# Redesigning a minibinder against a Rhodococcus STAS domain-containing protein

Target, the STAS domain-containing protein from Rhodococcus: MKTVLGARPTRRAPAEKPALFSWAVEPEHGRLSVDSAPAADGILVVRISGDIDVTTLPSFGSHLEEAIDERLPFVLDLTDVQFFCASALPVLEIMSARAHRLAVPWAVTGNNALRRPLTAMNMAAAIPFCTDLEDAFRLVAGGMRQGGRSA

Starting minibinder: MTVEELREKYLEYVEALKNKDFLEADRLWRIIVYEPEDPDGEDVQKIQDEAFEAGMEVYSKLLYETYIEGNQ

In silico complex, binder last:
Amino acid sequence: MKTVLGARPTRRAPAEKPALFSWAVEPEHGRLSVDSAPAADGILVVRISGDIDVTTLPSFGSHLEEAIDERLPFVLDLTDVQFFCASALPVLEIMSARAHRLAVPWAVTGNNALRRPLTAMNMAAAIPFCTDLEDAFRLVAGGMRQGGRSA
Amino acid sequence: MTVEELREKYLEYVEALKNKDFLEADRLWRIIVYEPEDPDGEDVQKIQDEAFEAGMEVYSKLLYETYIEGNQ
Repeated sequence: MKTVLGARPTRRAPAEKPALFSWAVEPEHGRLSVDSAPAADGILVVRISGDIDVTTLPSFGSHLEEAIDERLPFVLDLTDVQFFCASALPVLEIMSARAHRLAVPWAVTGNNALRRPLTAMNMAAAIPFCTDLEDAFRLVAGGMRQGGRSA
Repeated sequence: MTVEELREKYLEYVEALKNKDFLEADRLWRIIVYEPEDPDGEDVQKIQDEAFEAGMEVYSKLLYETYIEGNQ
């Protein structure tokens, strides 16, 4: 074991995970309603309602990160969300990459408010988007067979 | 909203992004993405695609600097 006492740079803190959106306009969070409940086959349903805008984006990102870090298969149910700000798209992309790295099967279901931007930005392959909950469950269950048999 | 009016909203959106006025950017994004009368029109889709690209460039850079920098 090598000792490096006193070799640390001044004041550089190790990378704490800052709030995902420290650049966000408001320190106070907007209002998202988040409900998480188990469903069939050990798959969680994480339902979010409210607008995902620049004031609620930190809450959206934090809940999605927490769901992924639980390492349980889940469906993100956004069918009650009627507005997605542009900045929600790269949040989904970052979190999808995280879920992939952690081998967490997941899917997101929503409406045209999310589908249209995902298609326009050619992100549909990166984001496991489904048009309804049944398809989302099939996608998640398929991912469990590929990577997490006997989970 | 006409294509000309939509183009004006897009220019305002780009300006809001430059000024880091993200509340105004969100307001304009809603208008650009959800209010066009002819969503299948080539001119409408081109304007929307430009708005998606402008927003993605700004927001992806901000998130990368905040999130990825913390992963070192």

All structures and binding effects described here were computed, and however reasonable they look, none was measured.

## Candidate 1

The binder received Tyr13Gln, Asp26Ser and Tyr59Leu. Tyr13 had grazed target Ala86, Asp26 had hydrogen-bonded to the target's Val54 backbone, and Tyr59 had rested against target Trp23, Ala86 and Ser87. The modelled interaction became far weaker, leaving the starting design as the incumbent. No reliable binding arrangement emerged, so contacts could not identify the cause.

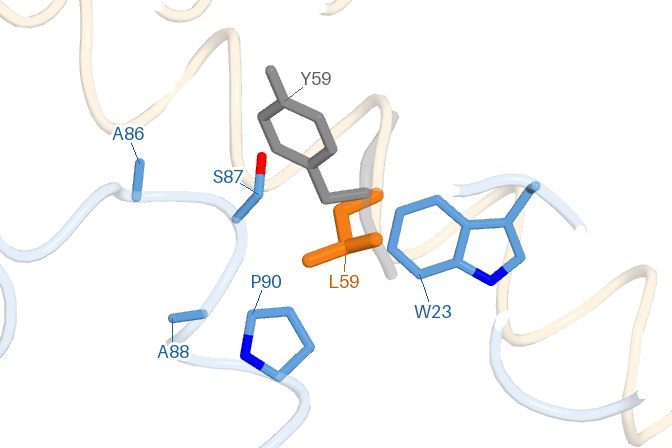
Tyr59Leu, with the old side chain gray, the new one orange, and target residues including Trp23, Ala86 and Ser87 blue. Dashes in these pictures mark polar contacts in a single prediction; only those that persist from model to model count as bonds in the text.

## Candidate 2

Leu23Met altered a binder residue touching target Val54, while Tyr59Arg replaced the ring beside target Trp23. Together they greatly weakened the modelled interaction. Met23 kept Val54 and reached target Pro27. Arg59 hydrogen-bonded to target Ser87 but left Trp23 and Ala86, suggesting that a charged, flexible chain covered this largely nonpolar patch poorly.

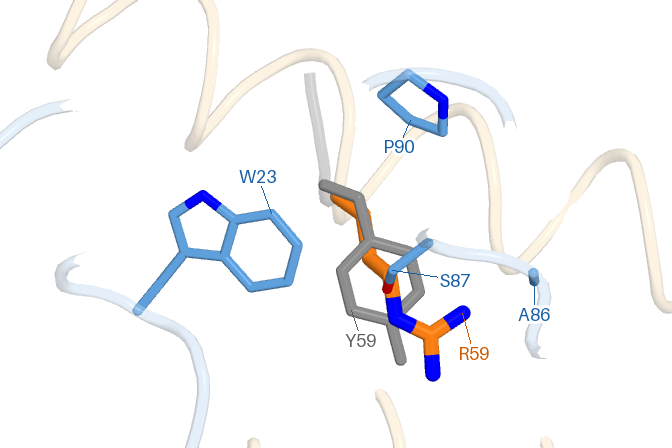
Tyr59Arg beside target Trp23, Ala86 and Ser87.

## Candidate 3

Ser60Trp enlarged a binder residue that brushed target Pro90, and Leu62Lys replaced one lying against target Trp23. The modelled interaction weakened. Trp60 met target Pro90 and Glu93, but Lys62 made no lasting contact and binder Phe22 also lost Trp23. Uncovering that indole may have outweighed the gains.

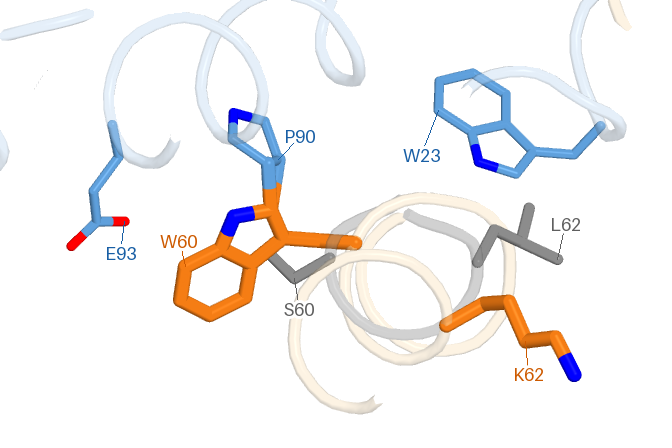
Ser60Trp and Leu62Lys with target Trp23, Pro90 and Glu93.

## Candidate 4

Next came Glu53Val, Leu62Phe and Tyr67Met. Glu53 had skimmed target Met121, and Leu62 had touched target Trp23. Tyr67 had contacted target Leu20, Ile94 and Met95 and hydrogen-bonded to Arg98. This gave a weaker modelled interaction. Val53 settled against Met121, but Met67 only grazed Ile94, and Phe62 lost Trp23. Position 62 may have needed leucine's shape as well as its hydrophobicity.

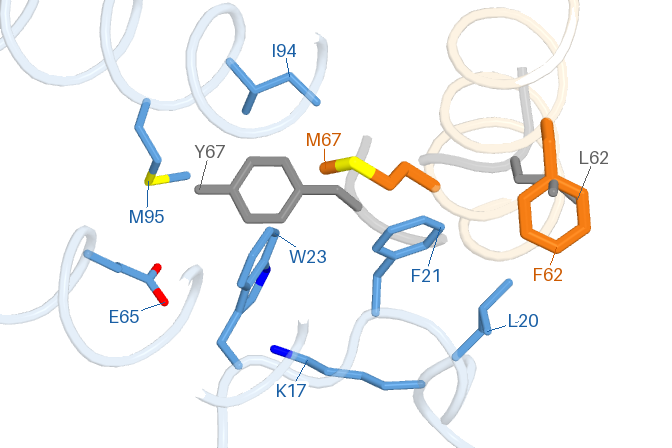
Tyr67Met and Leu62Phe near target Leu20, Trp23, Ile94 and Met95.

## Candidate 5

Phe52Ile replaced the binder ring lying across target Arg116, Pro117, Ala120 and Met121, while Tyr67Thr shortened the side chain reaching target Arg98. The modelled interaction grew stronger, and this candidate became the incumbent. Ile52 retained only Ala120, Thr67 just brushed target Leu20, and binder Gln45 gained a backbone hydrogen bond to Arg116. A smaller residue at 52 may have let the third helix settle better, but the mostly reduced contacts offered little explanation.

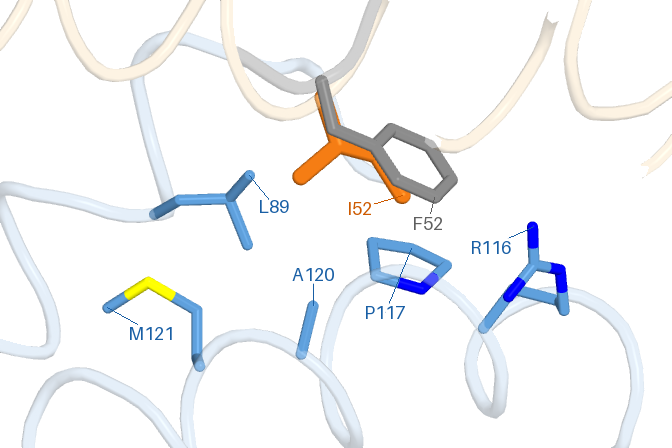
Phe52Ile among target Arg116, Pro117, Ala120 and Met121.

## Candidate 6

This candidate combined Trp29Tyr, Thr66Ser and Glu69Lys. Trp29 had contacted target Phe83, Cys85, Ala86 and Leu89 and hydrogen-bonded to the Phe84 backbone. Thr66 had touched target Leu20, and Glu69 had no regular partner. A stronger modelled interaction made this the new incumbent, carrying these changes forward with Ile52 and Thr67.

Tyr29 gave up Leu89 and the hydrogen bond, Ser66 kept Leu20, and Lys69 stayed free. Elsewhere, binder Ile52 gained target Pro117 and Met121, and binder Tyr34 recovered a hydrogen bond to the target's Ala113 backbone. The smaller ring perhaps helped its neighbors seat, although no change was tested alone.

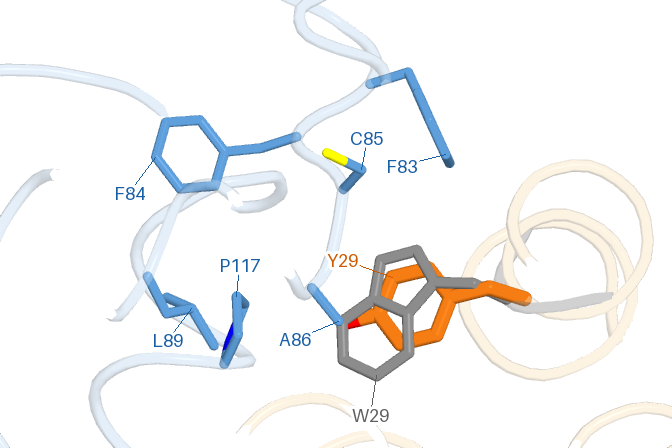
Trp29Tyr beside target Phe83, Cys85, Ala86 and Leu89.

## Candidate 7

Phe22Met replaced a binder ring touching target Trp23 and Val54. Asp26Gln neutralized the residue bonded to the Val54 backbone, close to the like charge of target Asp53. The modelled interaction held steady, and the incumbent stayed. Met22 kept only Val54, while Gln26 preserved the hydrogen bond and touched Asp53 and target Phe83. That bond probably mattered more than the charge.

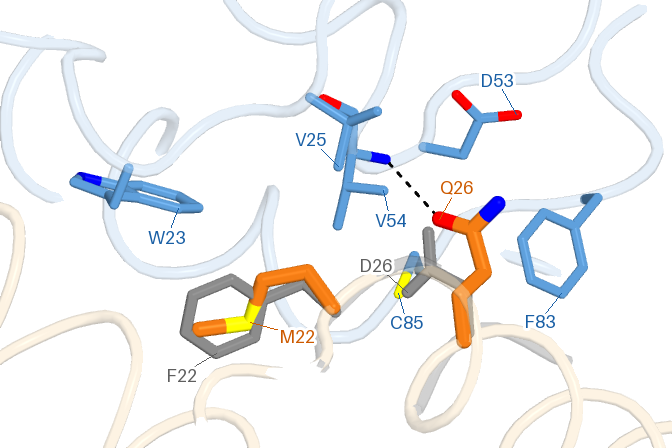
Asp26Gln and Phe22Met near target Trp23, Asp53 and Val54.

## Candidate 8

Tyr13Lys, Asp26Phe and Arg30Val came together. Tyr13 had lain at the edge of target Ala86, Asp26 had bonded to target Val54, and Arg30 had formed a salt bridge with target Asp51 while leaning on Phe83. The modelled interaction was far weaker, and the binder could not be placed reliably. Phenylalanine and valine cannot supply those polar links, a plausible cause.

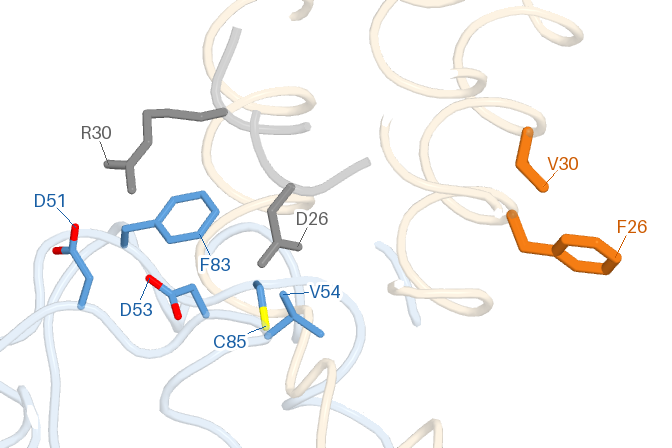
Asp26Phe and Arg30Val, overlaid on the incumbent's pose, near target Asp51, Val54 and Phe83.

## Candidate 9

Ile32Val trimmed a binder residue with no consistent partner, and Thr67Tyr restored the original ring where threonine had brushed target Leu20. Little changed in the modelled interaction, so neither was kept. Val32 remained unengaged, and Tyr67 merely grazed Leu20 without recovering target Arg98. Position 67 appeared peripheral in this background.

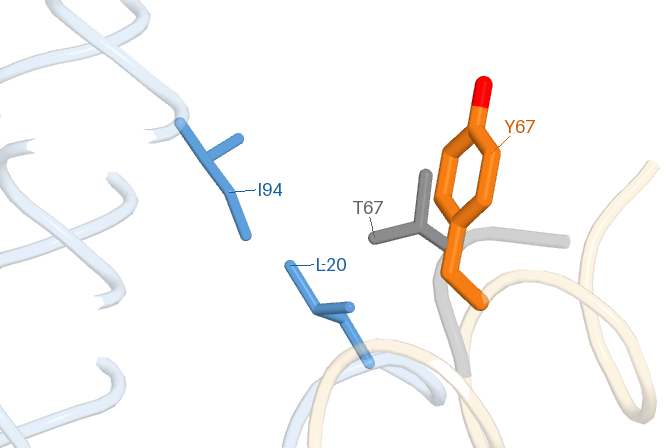
Thr67Tyr near target Leu20 and Ile94.

## Candidate 10

Met56Tyr altered the binder residue nestled among target Leu89, Pro90, Met121 and Met123, and Tyr59Trp enlarged the ring against target Trp23, Ala86 and Ser87. The modelled interaction was about as strong as the incumbent's, and both were dropped. Tyr56 kept those partners and added a hydrogen bond to target Glu93, while Trp59 exchanged Ala86 for target Val54. Both sites seemed to accommodate large aromatics.

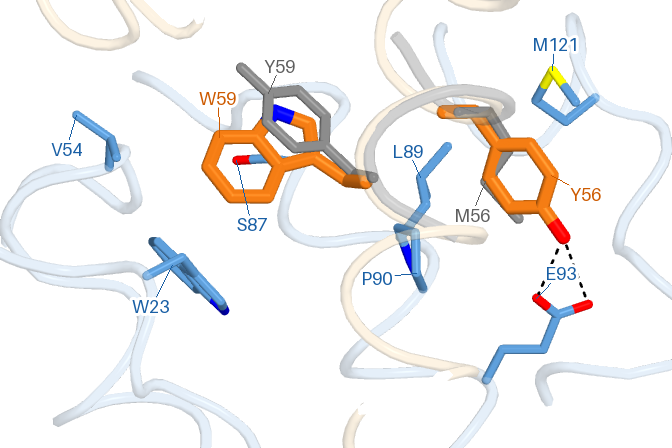
Met56Tyr and Tyr59Trp with target Trp23, Leu89, Pro90 and Glu93.

## Candidate 11

Phe22Pro removed the binder ring contacting target Trp23 and Val54, and Ser60Thr added a methyl beside target Pro90. The modelled interaction was essentially unchanged, as was the incumbent. Pro22 touched target Val25 and Val54, and Thr60 still only skimmed Pro90. Position 22 apparently needed no aromatic ring.

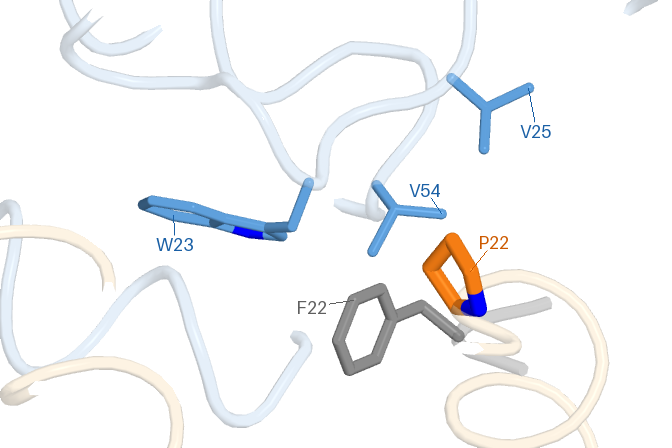
Phe22Pro beside target Trp23, Val25 and Val54.

## Candidate 12

Asp26Phe, at the binder's hydrogen bond to target Val54, was paired with Ser60Val, at its light contact with target Pro90. The modelled interaction weakened sharply, with no trustworthy complex. Since Arg30 was intact and the similarly shaped threonine had been tolerated at 60, suspicion fell on position 26.

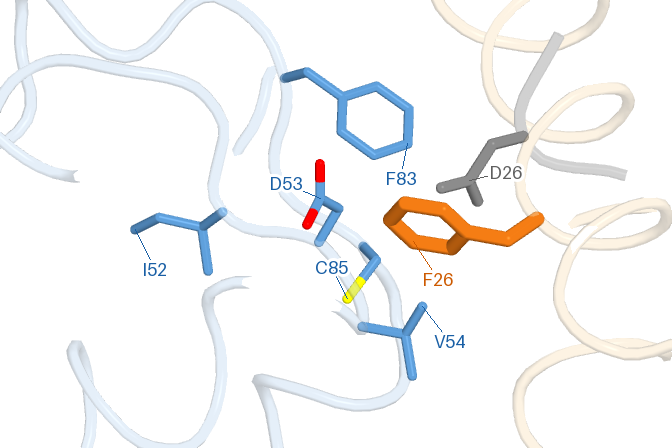
Asp26Phe near target Asp53, Val54 and Phe83.

## Candidate 13

Tyr34Asn removed a binder ring that touched target Phe83 and Ala113 and hydrogen-bonded to the Phe84 and Ala113 backbones. Gln45Val altered a residue whose backbone bonded to target Arg116. The modelled interaction hardly shifted, and the incumbent remained. Val45 kept its bond, which needed no particular side chain. Asn34 lost steady contact altogether, so Tyr34 may have contributed less than its appearance suggested.

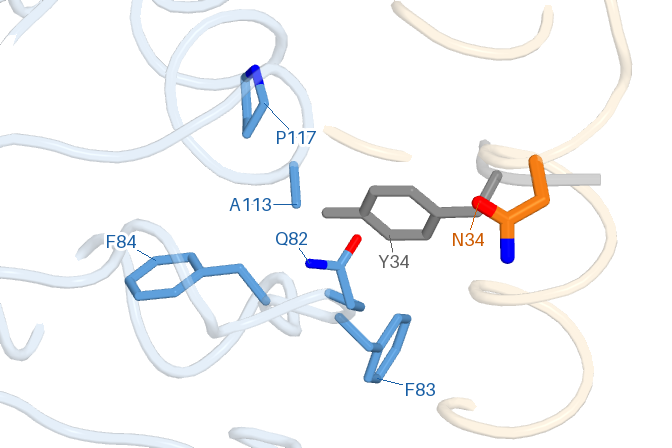
Tyr34Asn near target Phe83, Phe84 and Ala113.

## Candidate 14

Tyr13Gln and Tyr59Leu returned, this time with Asp26 intact. Both binder tyrosines had reached target Ala86, Tyr13 only lightly, and Tyr59 also met target Trp23 and Ser87. The modelled interaction came out weaker. Gln13 disengaged, and Leu59 kept Trp23 and Ser87 but lost Ala86, probably covering the patch less well than a ring. The milder loss than in candidate 1 again implicated position 26, though the backgrounds differed.

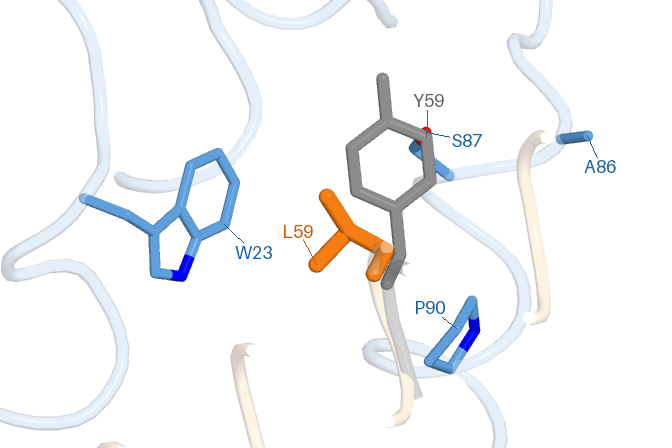
Tyr59Leu against target Trp23, Ala86 and Ser87.

## Candidate 15

Glu8Gln and Glu42Pro altered binder residues without stable target contacts, and Thr67Tyr revisited the light touch on target Leu20. No real difference appeared in the modelled interaction, so the incumbent stood. Gln8 and Pro42 remained unengaged. Tyr67 sat more firmly against Leu20, but that contact seemed to count for little.

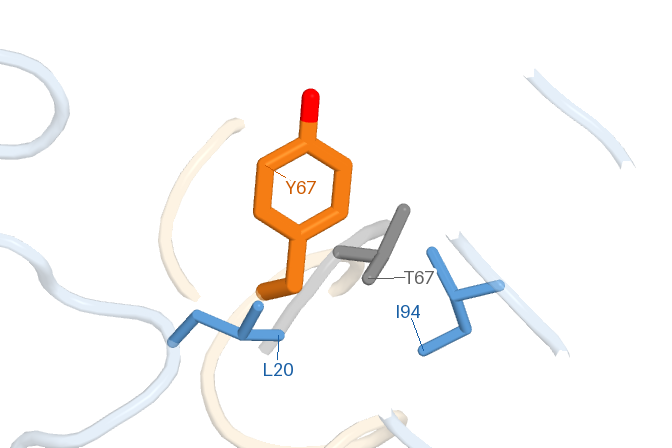
Thr67Tyr beside target Leu20 and Ile94.

## Candidate 16

The changes were Tyr13Phe, Asp26Val and Asp49Tyr. Tyr13 had grazed target Ala86, Asp26 had bonded to target Val54, and Asp49 had formed a salt bridge with target Arg116. A much weaker modelled interaction resulted, with no dependable placement of the binder. Losing either polar link could have been responsible.

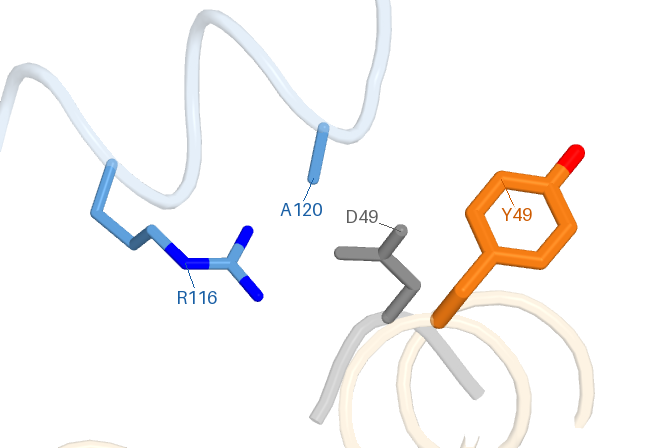
Asp49Tyr, overlaid on the incumbent's pose, near target Arg116 and Ala120.

## What the predictions favor

Candidate 6 was the best overall, carrying Trp29Tyr, Phe52Ile, Thr66Ser, Tyr67Thr and Glu69Lys. Its interface was confidently modelled, and its predicted interaction was far stronger than the starting design's.

Final minibinder: MTVEELREKYLEYVEALKNKDFLEADRLYRIIVYEPEDPDGEDVQKIQDEAIEAGMEVYSKLLYESTIKGNQ

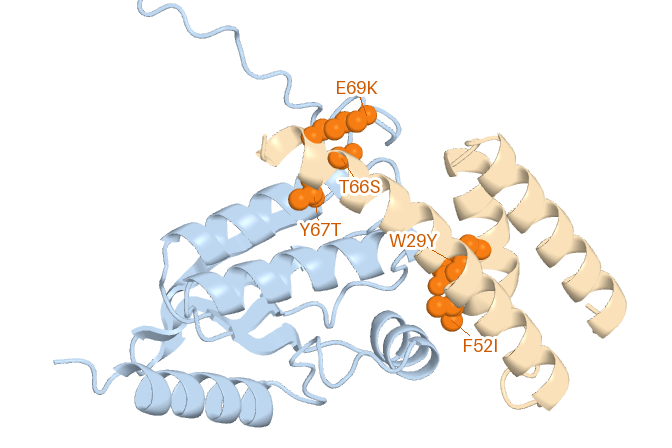
The final complex, with the target pale blue, the binder pale orange and side chains differing from the start as orange spheres.

The predictions favored a binder whose second and third helices combined nonpolar coverage with polar anchors. Position 26 appeared to need a side chain able to hydrogen-bond to the target's Val54 backbone. Aspartate and glutamine served, while serine, valine and phenylalanine each accompanied loss of a credible complex. Binder Arg30 and Asp49, paired with target Asp51 and Arg116, looked worth keeping, though they were only ever replaced alongside Asp26.

Around target Trp23, the models preferred tyrosine or tryptophan at binder position 59 and leucine at 62. Leucine or arginine at 59, and lysine or phenylalanine at 62, looked best avoided. The favored design set Tyr29 against target Phe83 through Ala86, Ile52 against target Pro117, Ala120 and Met121, and the untested Leu63 against target Trp23, Pro90, Val91 and Ile94. Methionine or tyrosine suited position 56, near target Leu89. Binder positions 22, 34 and 67 seemed more forgiving, and extra contacts alone did not ensure stronger predicted binding.